The target is a nucleotidyltransferase family protein from Enterococcus.

Target sequence: MIYSIEEIQSVIKPVCEAYRIREVYLFGSYARGEADEQSDLDFVVDTVDSKIVSLLDKMAFKNQLENLLDKEIDVILKSSLDNPSNRKRNPFFLKNIQEDMKVIYGAERQVFVN

Starting nanobody (VHH), numbered sequentially rather than by an antibody scheme: QVQLVETGGGLVQPGGSLRLSCTASGFFFHVHVMNWVRQAPGKGLEWLSGIKPRSGTAYYADSVKGRFTISRDNAKNTLYLQMNSLQPDDTAVYFCAKIDIYIPTGGGIRIVYGYWGQGTQVTVSS

The two are predicted to dock like this:
């Protein structure tokens, strides 16, 4: 099964609210409309002022979403994308993420992919 | 709005069987984990079983494992619970549930937040 963006949003919204997530972006094959049944879901998560403050929190968040979506996911923190050290090490990877990124959750914003 | 409508409850003798159904609307049933929970008189909600939307992987509380079977039909937005070997302590209102937040335990889950229907009464008595 290949999820639509609206279907993904319906599953993640209560979890994002519970963790007080600021924003979630979709990237990768789902964001490009190129997903197949084997594709992972790839998220960038803005955890500023959220309940995610440790690696253990990040793993708990990821695991709950993987169980609810019944699909493997990757979670990248938005702060990791903004880190100059990571830009220097992985310029190609970060550029691809930034070009793909589509906002699918925002606590105070109306920015959803069509 | 999330709507869940349970049917199939009734009065049965000990050792009997019932099959519960739940029809869902107002959300994307086919991408959500679905669950059965029950509430016995004077008690809190007890999680019984859950089923994943894609793999169909099923999970059971120890109290019902081996006696109850959860299933789903995504094309019909319908969840089922086959209950066998019913005993008087299975007497409860049974609810179909969309559980959005939970905490895993050794024998099941603890529900933090979710939606459930009005329920269907199951009474097991001689």
């Amino acid at each position: 099964m290949i999820y639509s963006i609206e279907e993904i949003q319906s599953v993640i919204k209560p979890v994002c609210e519970a963790y007080r997530i600021r924003e979630v972006y979709l990237f990768g094959s789902y964001a490009r409309g190129e997903a197949d049944e084997q594709s992972d879901l790839d998220f960038v998560v803005d955890t500023v002022d959220s309940k995610i403050v440790s690696l253990l929190d990040k793993m708990a968040f990821k695991n709950q979403l993987e169980n609810l979506l019944d699909k493997e996911i990757d979670v990248i923190l938005k702060s990791s994308l903004d880190n100059p050290s990571n830009r220097k090490r992985n310029p190609f990877f970060l550029k691809n993420i930034q070009e793909d990124m589509k906002v699918i959750y925002g606590a105070e914003r109306q920015v959803f992919v069509n | 709005q999330v709507q869940l409508v349970e049917t199939g409850g009734g009065l049965v003798q000990p050792g009997g069987s019932l099959r519960l159904s739940c029809t869902a609307s107002g959300f994307f049933f086919h991408v959500h984990v679905m669950n059965w929970v029950r509430q016995a008189p004077g008690k809190g909600l007890e999680w019984l079983s859950g089923i994943k939307p894609r793999s169909g992987t099923a999970y059971y509380a120890d109290s019902v494992k081996g006696r109850f079977t959860i299933s789903r039909d995504n094309a019909k937005n319908t969840l089922y619970l086959q209950m066998n070997s019913l005993q008087p302590d299975d007497t409860a209102v049974y609810f179909c549930a969309k559980i959005d937040i939970y905490i895993p335990t050794g024998g099941g889950i603890r529900i933090v937040y979710g939606y459930w229907g009005q329920g269907t009464q199951v009474t097991v008595s001689s």

All structures here are predicted, and every outcome is computed from them rather than measured.

## Design 1: Positions 100 and 101

Mutating the nanobody's Asp100 to Ser and Ile101 to Val, both in CDR3, gives a large predicted gain over the starting design. Ser100 rests against the target's Pro14, as the aspartate does. Val101 keeps the isoleucine's contacts with target Pro14 and Ala18 but no longer reaches Val15.

This stretch of helix is nonpolar, so a small neutral residue may be easier to bury there than a carboxylate, although neither mutation can be credited separately. Both carry forward, and this design becomes the current lead.

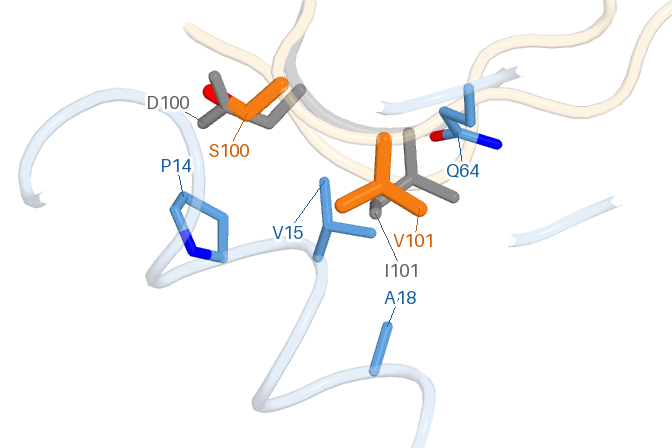
Asp100 to Ser and Ile101 to Val, with old side chains in gray, new ones in orange, and target Pro14, Val15, Ala18 and Gln64 in blue. The close-ups each come from a single predicted structure, whose polar contacts are dashed; the discussion ignores those that don't recur across predictions.

## Design 2: Positions 53 and 100

With Pro53 to Gly in CDR2 and Ser100 to Leu in CDR3, the modelled interface deteriorates sharply. In the current lead, Pro53 lies against target Asp70 and Ser100 against target Pro14. The variant cannot be placed reliably on the target, so its contacts are unknown. Glycine may loosen a loop that proline stiffens, and leucine may be too bulky, but the two effects cannot be separated here.

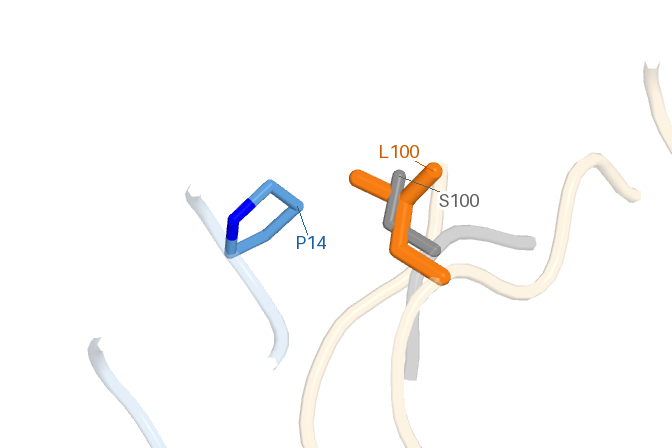
Ser100 to Leu beside the target's Pro14.

## Design 3: Position 102

Tyr102 to Leu, in CDR3, is predicted to be strongly deleterious. The tyrosine lies against target Gln64 and Leu68 and hydrogen bonds to Asn67. Leucine retains only the backbone hydrogen bond to Gln64. New contacts elsewhere, from binder Val31 to target Val11 and binder Tyr113 to target Pro14, do not compensate. The site appears to need more than hydrophobicity, plausibly a broad ring with a polar tip.

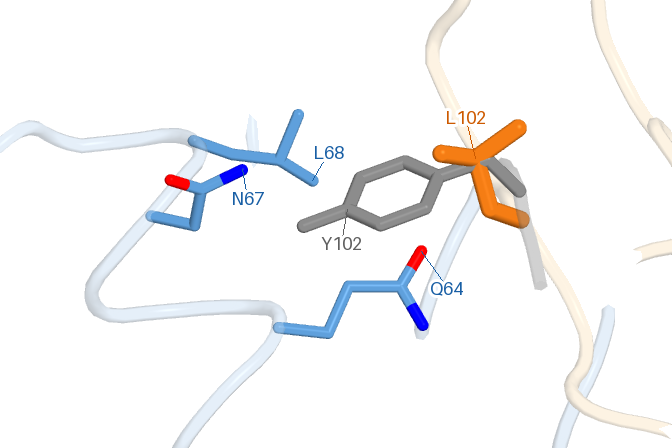
Tyr102 to Leu with target Gln64, Asn67 and Leu68.

## Design 4: Position 52

Changing Lys52 to Ala in CDR2 is expected to reduce affinity greatly. The long lysine side chain runs along target Asn67 and Asp70, whereas alanine only grazes Asp70. The mutation also removes a positive charge near that acidic residue, so both lost packing and lost electrostatic attraction could contribute.

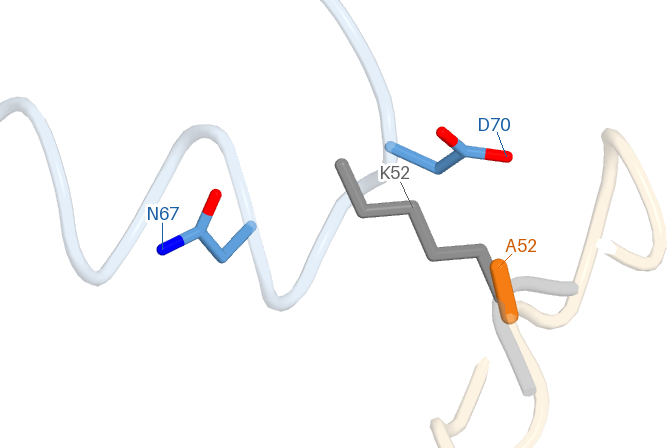
Lys52 to Ala near target Asn67 and Asp70.

## Design 5: Positions 28 and 100

Pairing Phe28 to Lys in CDR1 with Ser100 to Leu in CDR3 produces a large predicted loss. In the current lead, the phenylalanine ring covers target Glu6, Glu7 and Ser10, while Ser100 meets target Pro14. Lysine might seem a natural partner for the glutamates, but no dependable binding arrangement emerges for this variant. Because the leucine comes with it, the effect of Lys28 alone remains unknown.

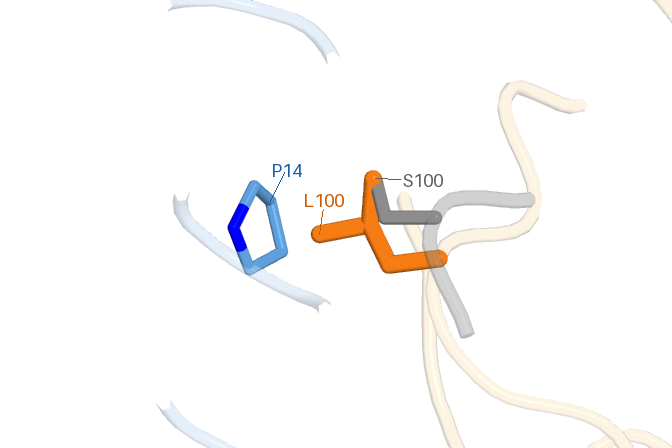
Ser100 to Leu beside target Pro14, with the variant superimposed on the earlier design's pose.

## Design 6: Position 54

Arg54 to Met, in CDR2, is predicted to be neutral. Arginine contacts target Met1 and Asp70 and hydrogen bonds to the Asp70 backbone, but it also puts a positive charge close to target Lys71. Methionine gives up that hydrogen bond, removes the like-charge pairing and adds contact with target Tyr3, while its own backbone still bonds to Asp70. These changes may roughly cancel, and the current lead stays as it is.

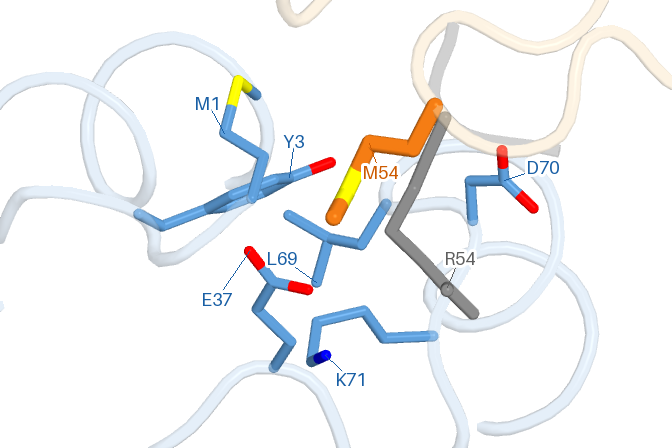
Arg54 to Met among target Met1, Tyr3, Asp70 and Lys71.

## Design 7: Position 54

Mutating Arg54 to Ile is expected to enhance affinity. Isoleucine sits against target Met1, Tyr3 and Asp70, keeps its backbone hydrogen bond to Asp70 and brings no charge near Lys71.

Methionine has the same partners without the gain, so the contacts alone do not explain the difference. One possibility is that the stiffer, beta-branched isoleucine gives up less conformational freedom when it settles onto this patch. Ile54 joins Ser100 and Val101 in the current lead.

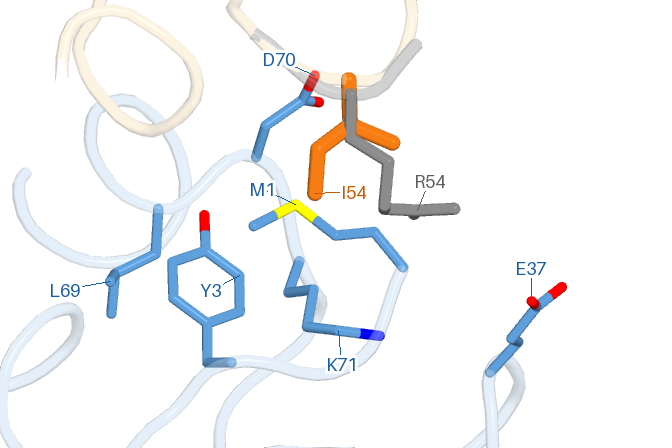
Arg54 to Ile with target Met1, Tyr3, Asp70 and Lys71.

## Design 8: Position 54

Ile54 to Tyr brings a predicted loss. Tyrosine still touches target Met1 and Asp70, preserves the backbone bond to Asp70 and adds a hydrogen bond to the Met1 backbone, but the contact with target Tyr3 disappears. Close nonpolar packing may be worth more here than a new hydrogen bond, which has to compete with water. The current lead keeps isoleucine.

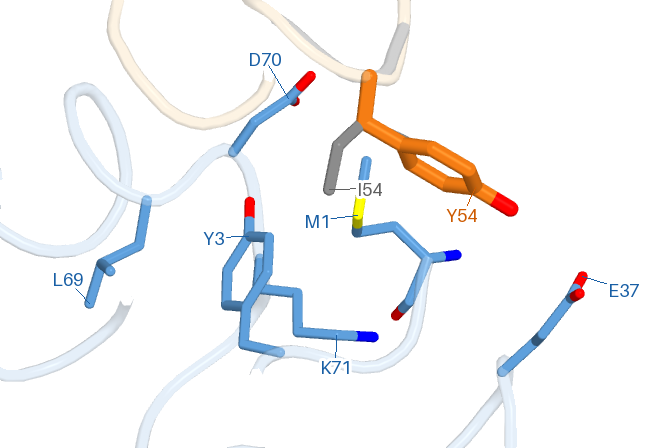
Ile54 to Tyr near target Met1, Tyr3, Asp70 and Lys71.

## Design 9: Position 52

The mutation Lys52 to Leu makes the modelled interface deteriorate severely. In the current lead, the lysine contacts target Asn67 and Asp70 and also hydrogen bonds to Asn67. The leucine variant has no trustworthy placement from which to read contacts. Taken with the alanine result, this suggests that nonpolar bulk cannot stand in for lysine's reach and charged tip.

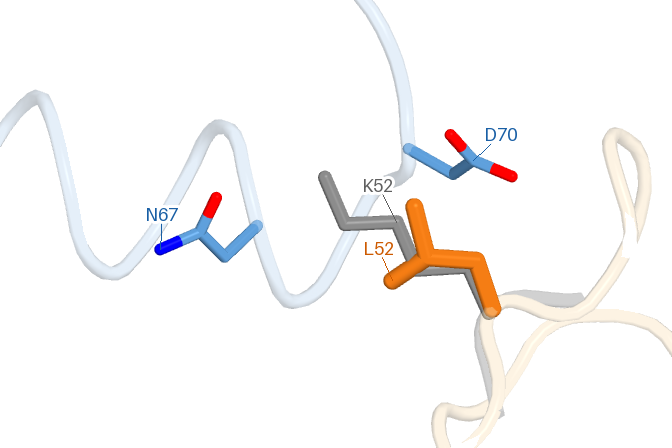
Lys52 to Leu, overlaid on the earlier design's pose, with target Asn67 and Asp70.

## Design 10: Position 100

Ser100 to Tyr is predicted to be highly deleterious. Either residue touches target Pro14, and the differences appear among the neighbours. Binder Val101 picks up target Val15, while binder Tyr102 loses its hydrogen bond to target Asn67 and its contact with Leu68. Accommodating a large ring probably shifts CDR3, showing how a mutation can keep its own contact and still disturb others.

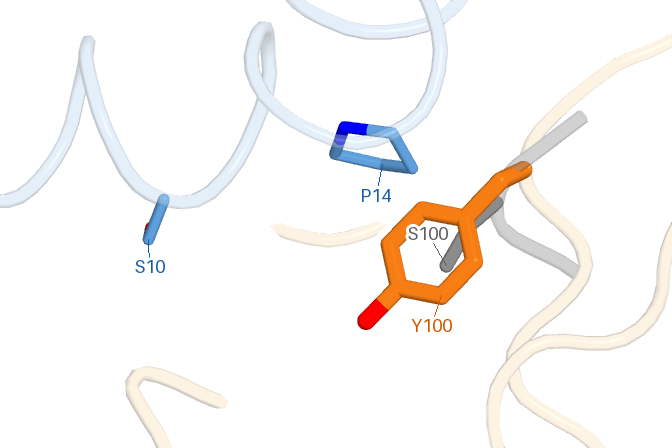
Ser100 to Tyr alongside target Ser10 and Pro14.

## Design 11: Position 55

Changing Ser55 to Tyr in CDR2 is expected to reduce affinity substantially. Serine hydrogen bonds to target Asp70 through both its backbone and its side chain. Tyrosine keeps the backbone bond, but its side chain merely leans on the aspartate. Although both residues carry a hydroxyl, tyrosine presumably holds it too far out to meet the carboxylate.

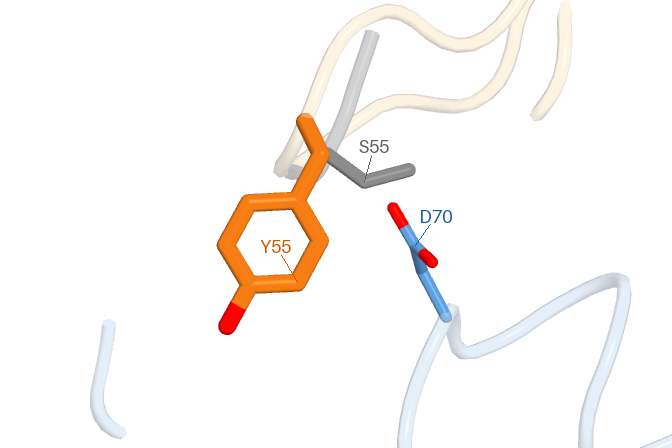
Ser55 to Tyr next to the target's Asp70.

## Design 12: Positions 33 and 102

Together, Val33 to Met in CDR1 and Tyr102 to His in CDR3 lead to a large predicted loss. Both original residues contact target Leu68, and the tyrosine also engages Gln64 and Asn67. The variant's position on the target is too uncertain to say what replaces these contacts. A longer side chain at 33 and a smaller ring at 102 could each upset the fit around Leu68.

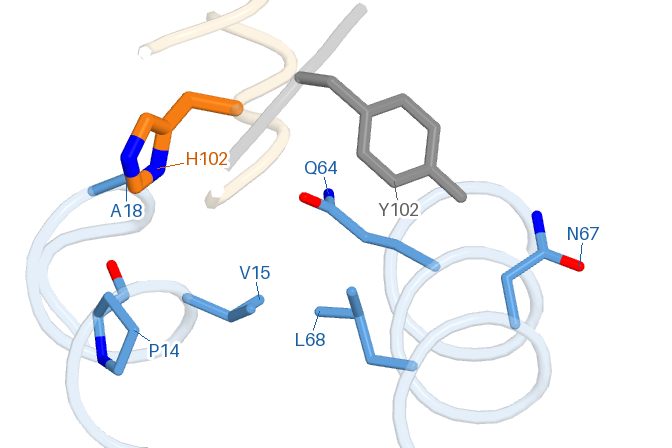
Tyr102 to His with target residues including Gln64, Asn67 and Leu68.

## Design 13: Position 100

Made alone, Ser100 to Leu is predicted to be strongly deleterious. Leucine meets target Pro14 just as serine does, so the contacts offer no explanation. Alongside the tyrosine result, the outcome suggests limited room at this position. Leu100 could therefore account for the losses in designs 2 and 5, which leaves the roles of Gly53 and Lys28 unresolved.

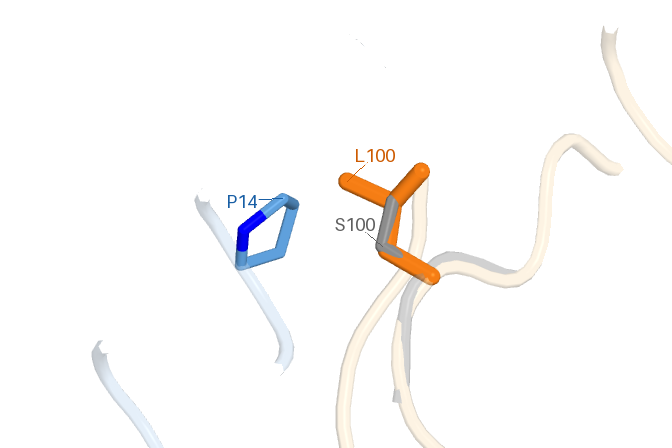
Ser100 to Leu shown with target Pro14.

## Design 14: Positions 32 and 55

When His32 to Lys in CDR1 is combined with Ser55 to Trp in CDR2, the modelled interface deteriorates greatly. In the current lead, His32 hydrogen bonds to target Ser10 and nestles against Ser10 and Val11, while Ser55 bonds to target Asp70. No reliable complex is predicted for the variant. Tryptophan lacks serine's hydroxyl and lysine lacks histidine's compact ring, so either mutation, or both, may be responsible.

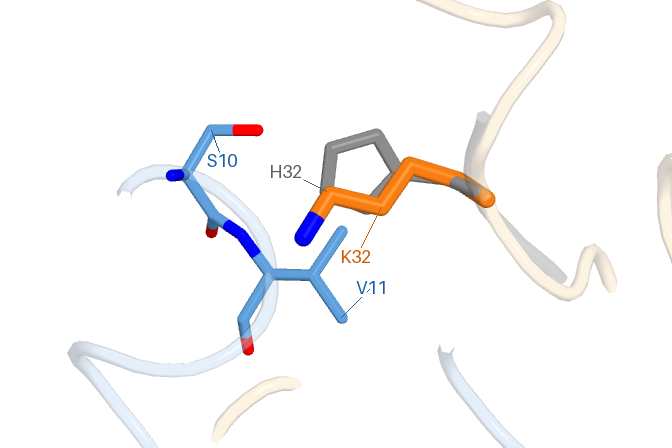
His32 to Lys near target Ser10 and Val11, with the variant placed on the earlier design's pose.

## Design 15: Position 99

With Ile99 to Val in CDR3, the modelled interface improves. Isoleucine only brushes target Leu68, yet the smaller valine packs against it. Elsewhere, binder Val31 gains contact with target Val11, binder Tyr102 adds packing against target Asn67, and binder Val101 trades target Pro14 for Val15. The hydrogen bond from binder Lys52 to Asn67 is lost.

Trimming one carbon may let the loops settle more closely onto the helices. Val99 is carried forward into the current lead.

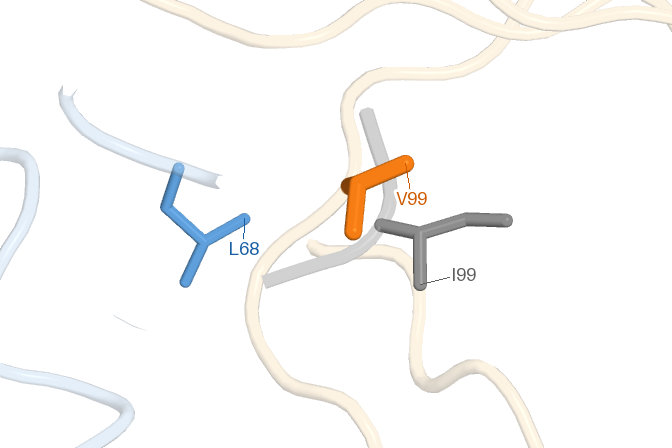
Ile99 to Val beside the target's Leu68.

## Design 16: Position 107

Gly107 to Ser, further along CDR3, leaves predicted affinity essentially unchanged. Neither residue makes a persistent contact with the target, so the added hydroxyl probably has no partner there. The mutation is not carried forward.

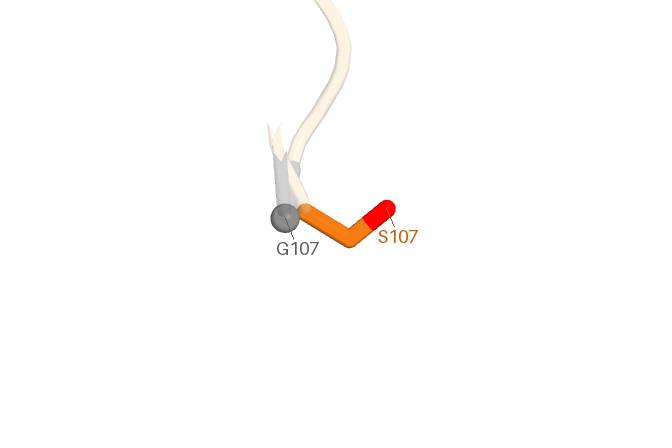
Gly107 to Ser, with no target residue near enough to be drawn.

## Design 17: Position 52

Lys52 to Val results in a large predicted loss. The lysine lies along target Asn67 and Asp70, while the valine variant cannot be positioned with any certainty. Since the current lead already lacks the hydrogen bond from Lys52 to Asn67, that bond is unlikely to be the whole reason lysine is preferred. Its length or its charge would fit the alanine, leucine and valine results alike.

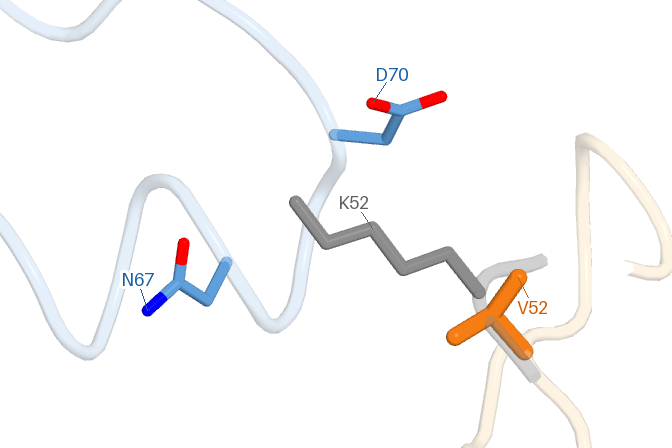
Lys52 to Val, superimposed on the earlier design's pose, with target Asn67 and Asp70.

## Design 18: Positions 53 and 54

Mutating Pro53 to Asn and Ile54 to Asn is expected to reduce affinity. Asn53 exchanges proline's contact with target Asp70 for a hydrogen bond to target Tyr3. Asn54 keeps the Met1 and Asp70 contacts, including the backbone bond, but loses those that isoleucine makes with target Tyr3 and Lys71. Binder Val31 also parts from target Met1. The new polar interaction apparently does not repay the lost packing, though each mutation's share is unknown.

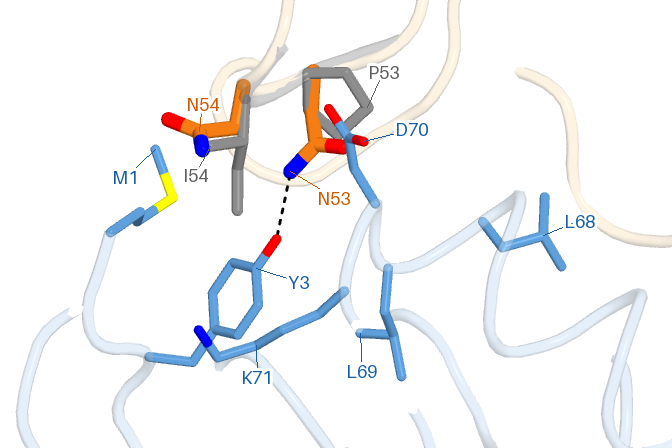
Pro53 to Asn and Ile54 to Asn among target Met1, Tyr3, Asp70 and Lys71.

## Design 19: Position 33

Val33 to Arg is predicted to be severely deleterious. Valine makes a hydrophobic contact with target Leu68, which arginine gives up for a hydrogen bond to Asn67. Binder Ile54 also loses touch with target Lys71. A long, charged side chain seems poorly suited to the nonpolar cluster around Leu68, and the current lead retains valine.

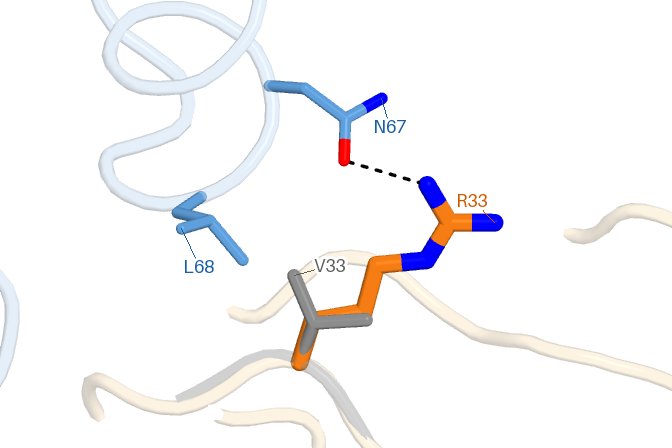
Val33 to Arg with target Asn67 and Leu68.

## What the predictions favor

The best design overall is design 15, a large predicted gain over the start. It carries Arg54 to Ile, Ile99 to Val, Asp100 to Ser and Ile101 to Val.

Final sequence: QVQLVETGGGLVQPGGSLRLSCTASGFFFHVHVMNWVRQAPGKGLEWLSGIKPISGTAYYADSVKGRFTISRDNAKNTLYLQMNSLQPDDTAVYFCAKVSVYIPTGGGIRIVYGYWGQGTQVTVSS

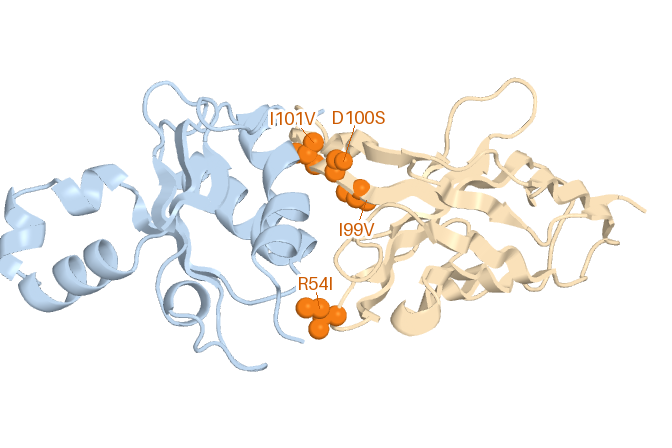
The whole final complex, with the target in pale blue, the nanobody in pale orange and side chains that differ from the start as orange spheres.

Against the target's helices, the predictions favor compact side chains alongside an aromatic anchor. Binder Val33 and Val99 meet target Leu68, while Tyr102 combines packing and hydrogen bonding across Gln64, Asn67 and Leu68. A small serine at binder position 100 suits target Pro14, with Val101 covering Val15 and Ala18. In CDR1, Phe28, His30, Val31 and His32 supply packing and hydrogen bonds around target Glu7, Ser10 and Val11, although none is tested alone.

Around target Asp70, the predictions favor a long, positive lysine at binder position 52, a branched hydrophobic isoleucine at 54 and a short hydrogen-bonding serine at 55, with Pro53 retained.

They disfavor bulky residues at binder positions 55 and 100, shorter nonpolar residues at 52, arginine at 33 and leucine at 102. On this surface, designs that gain a hydrogen bond at the expense of existing packing are predicted to bind less well.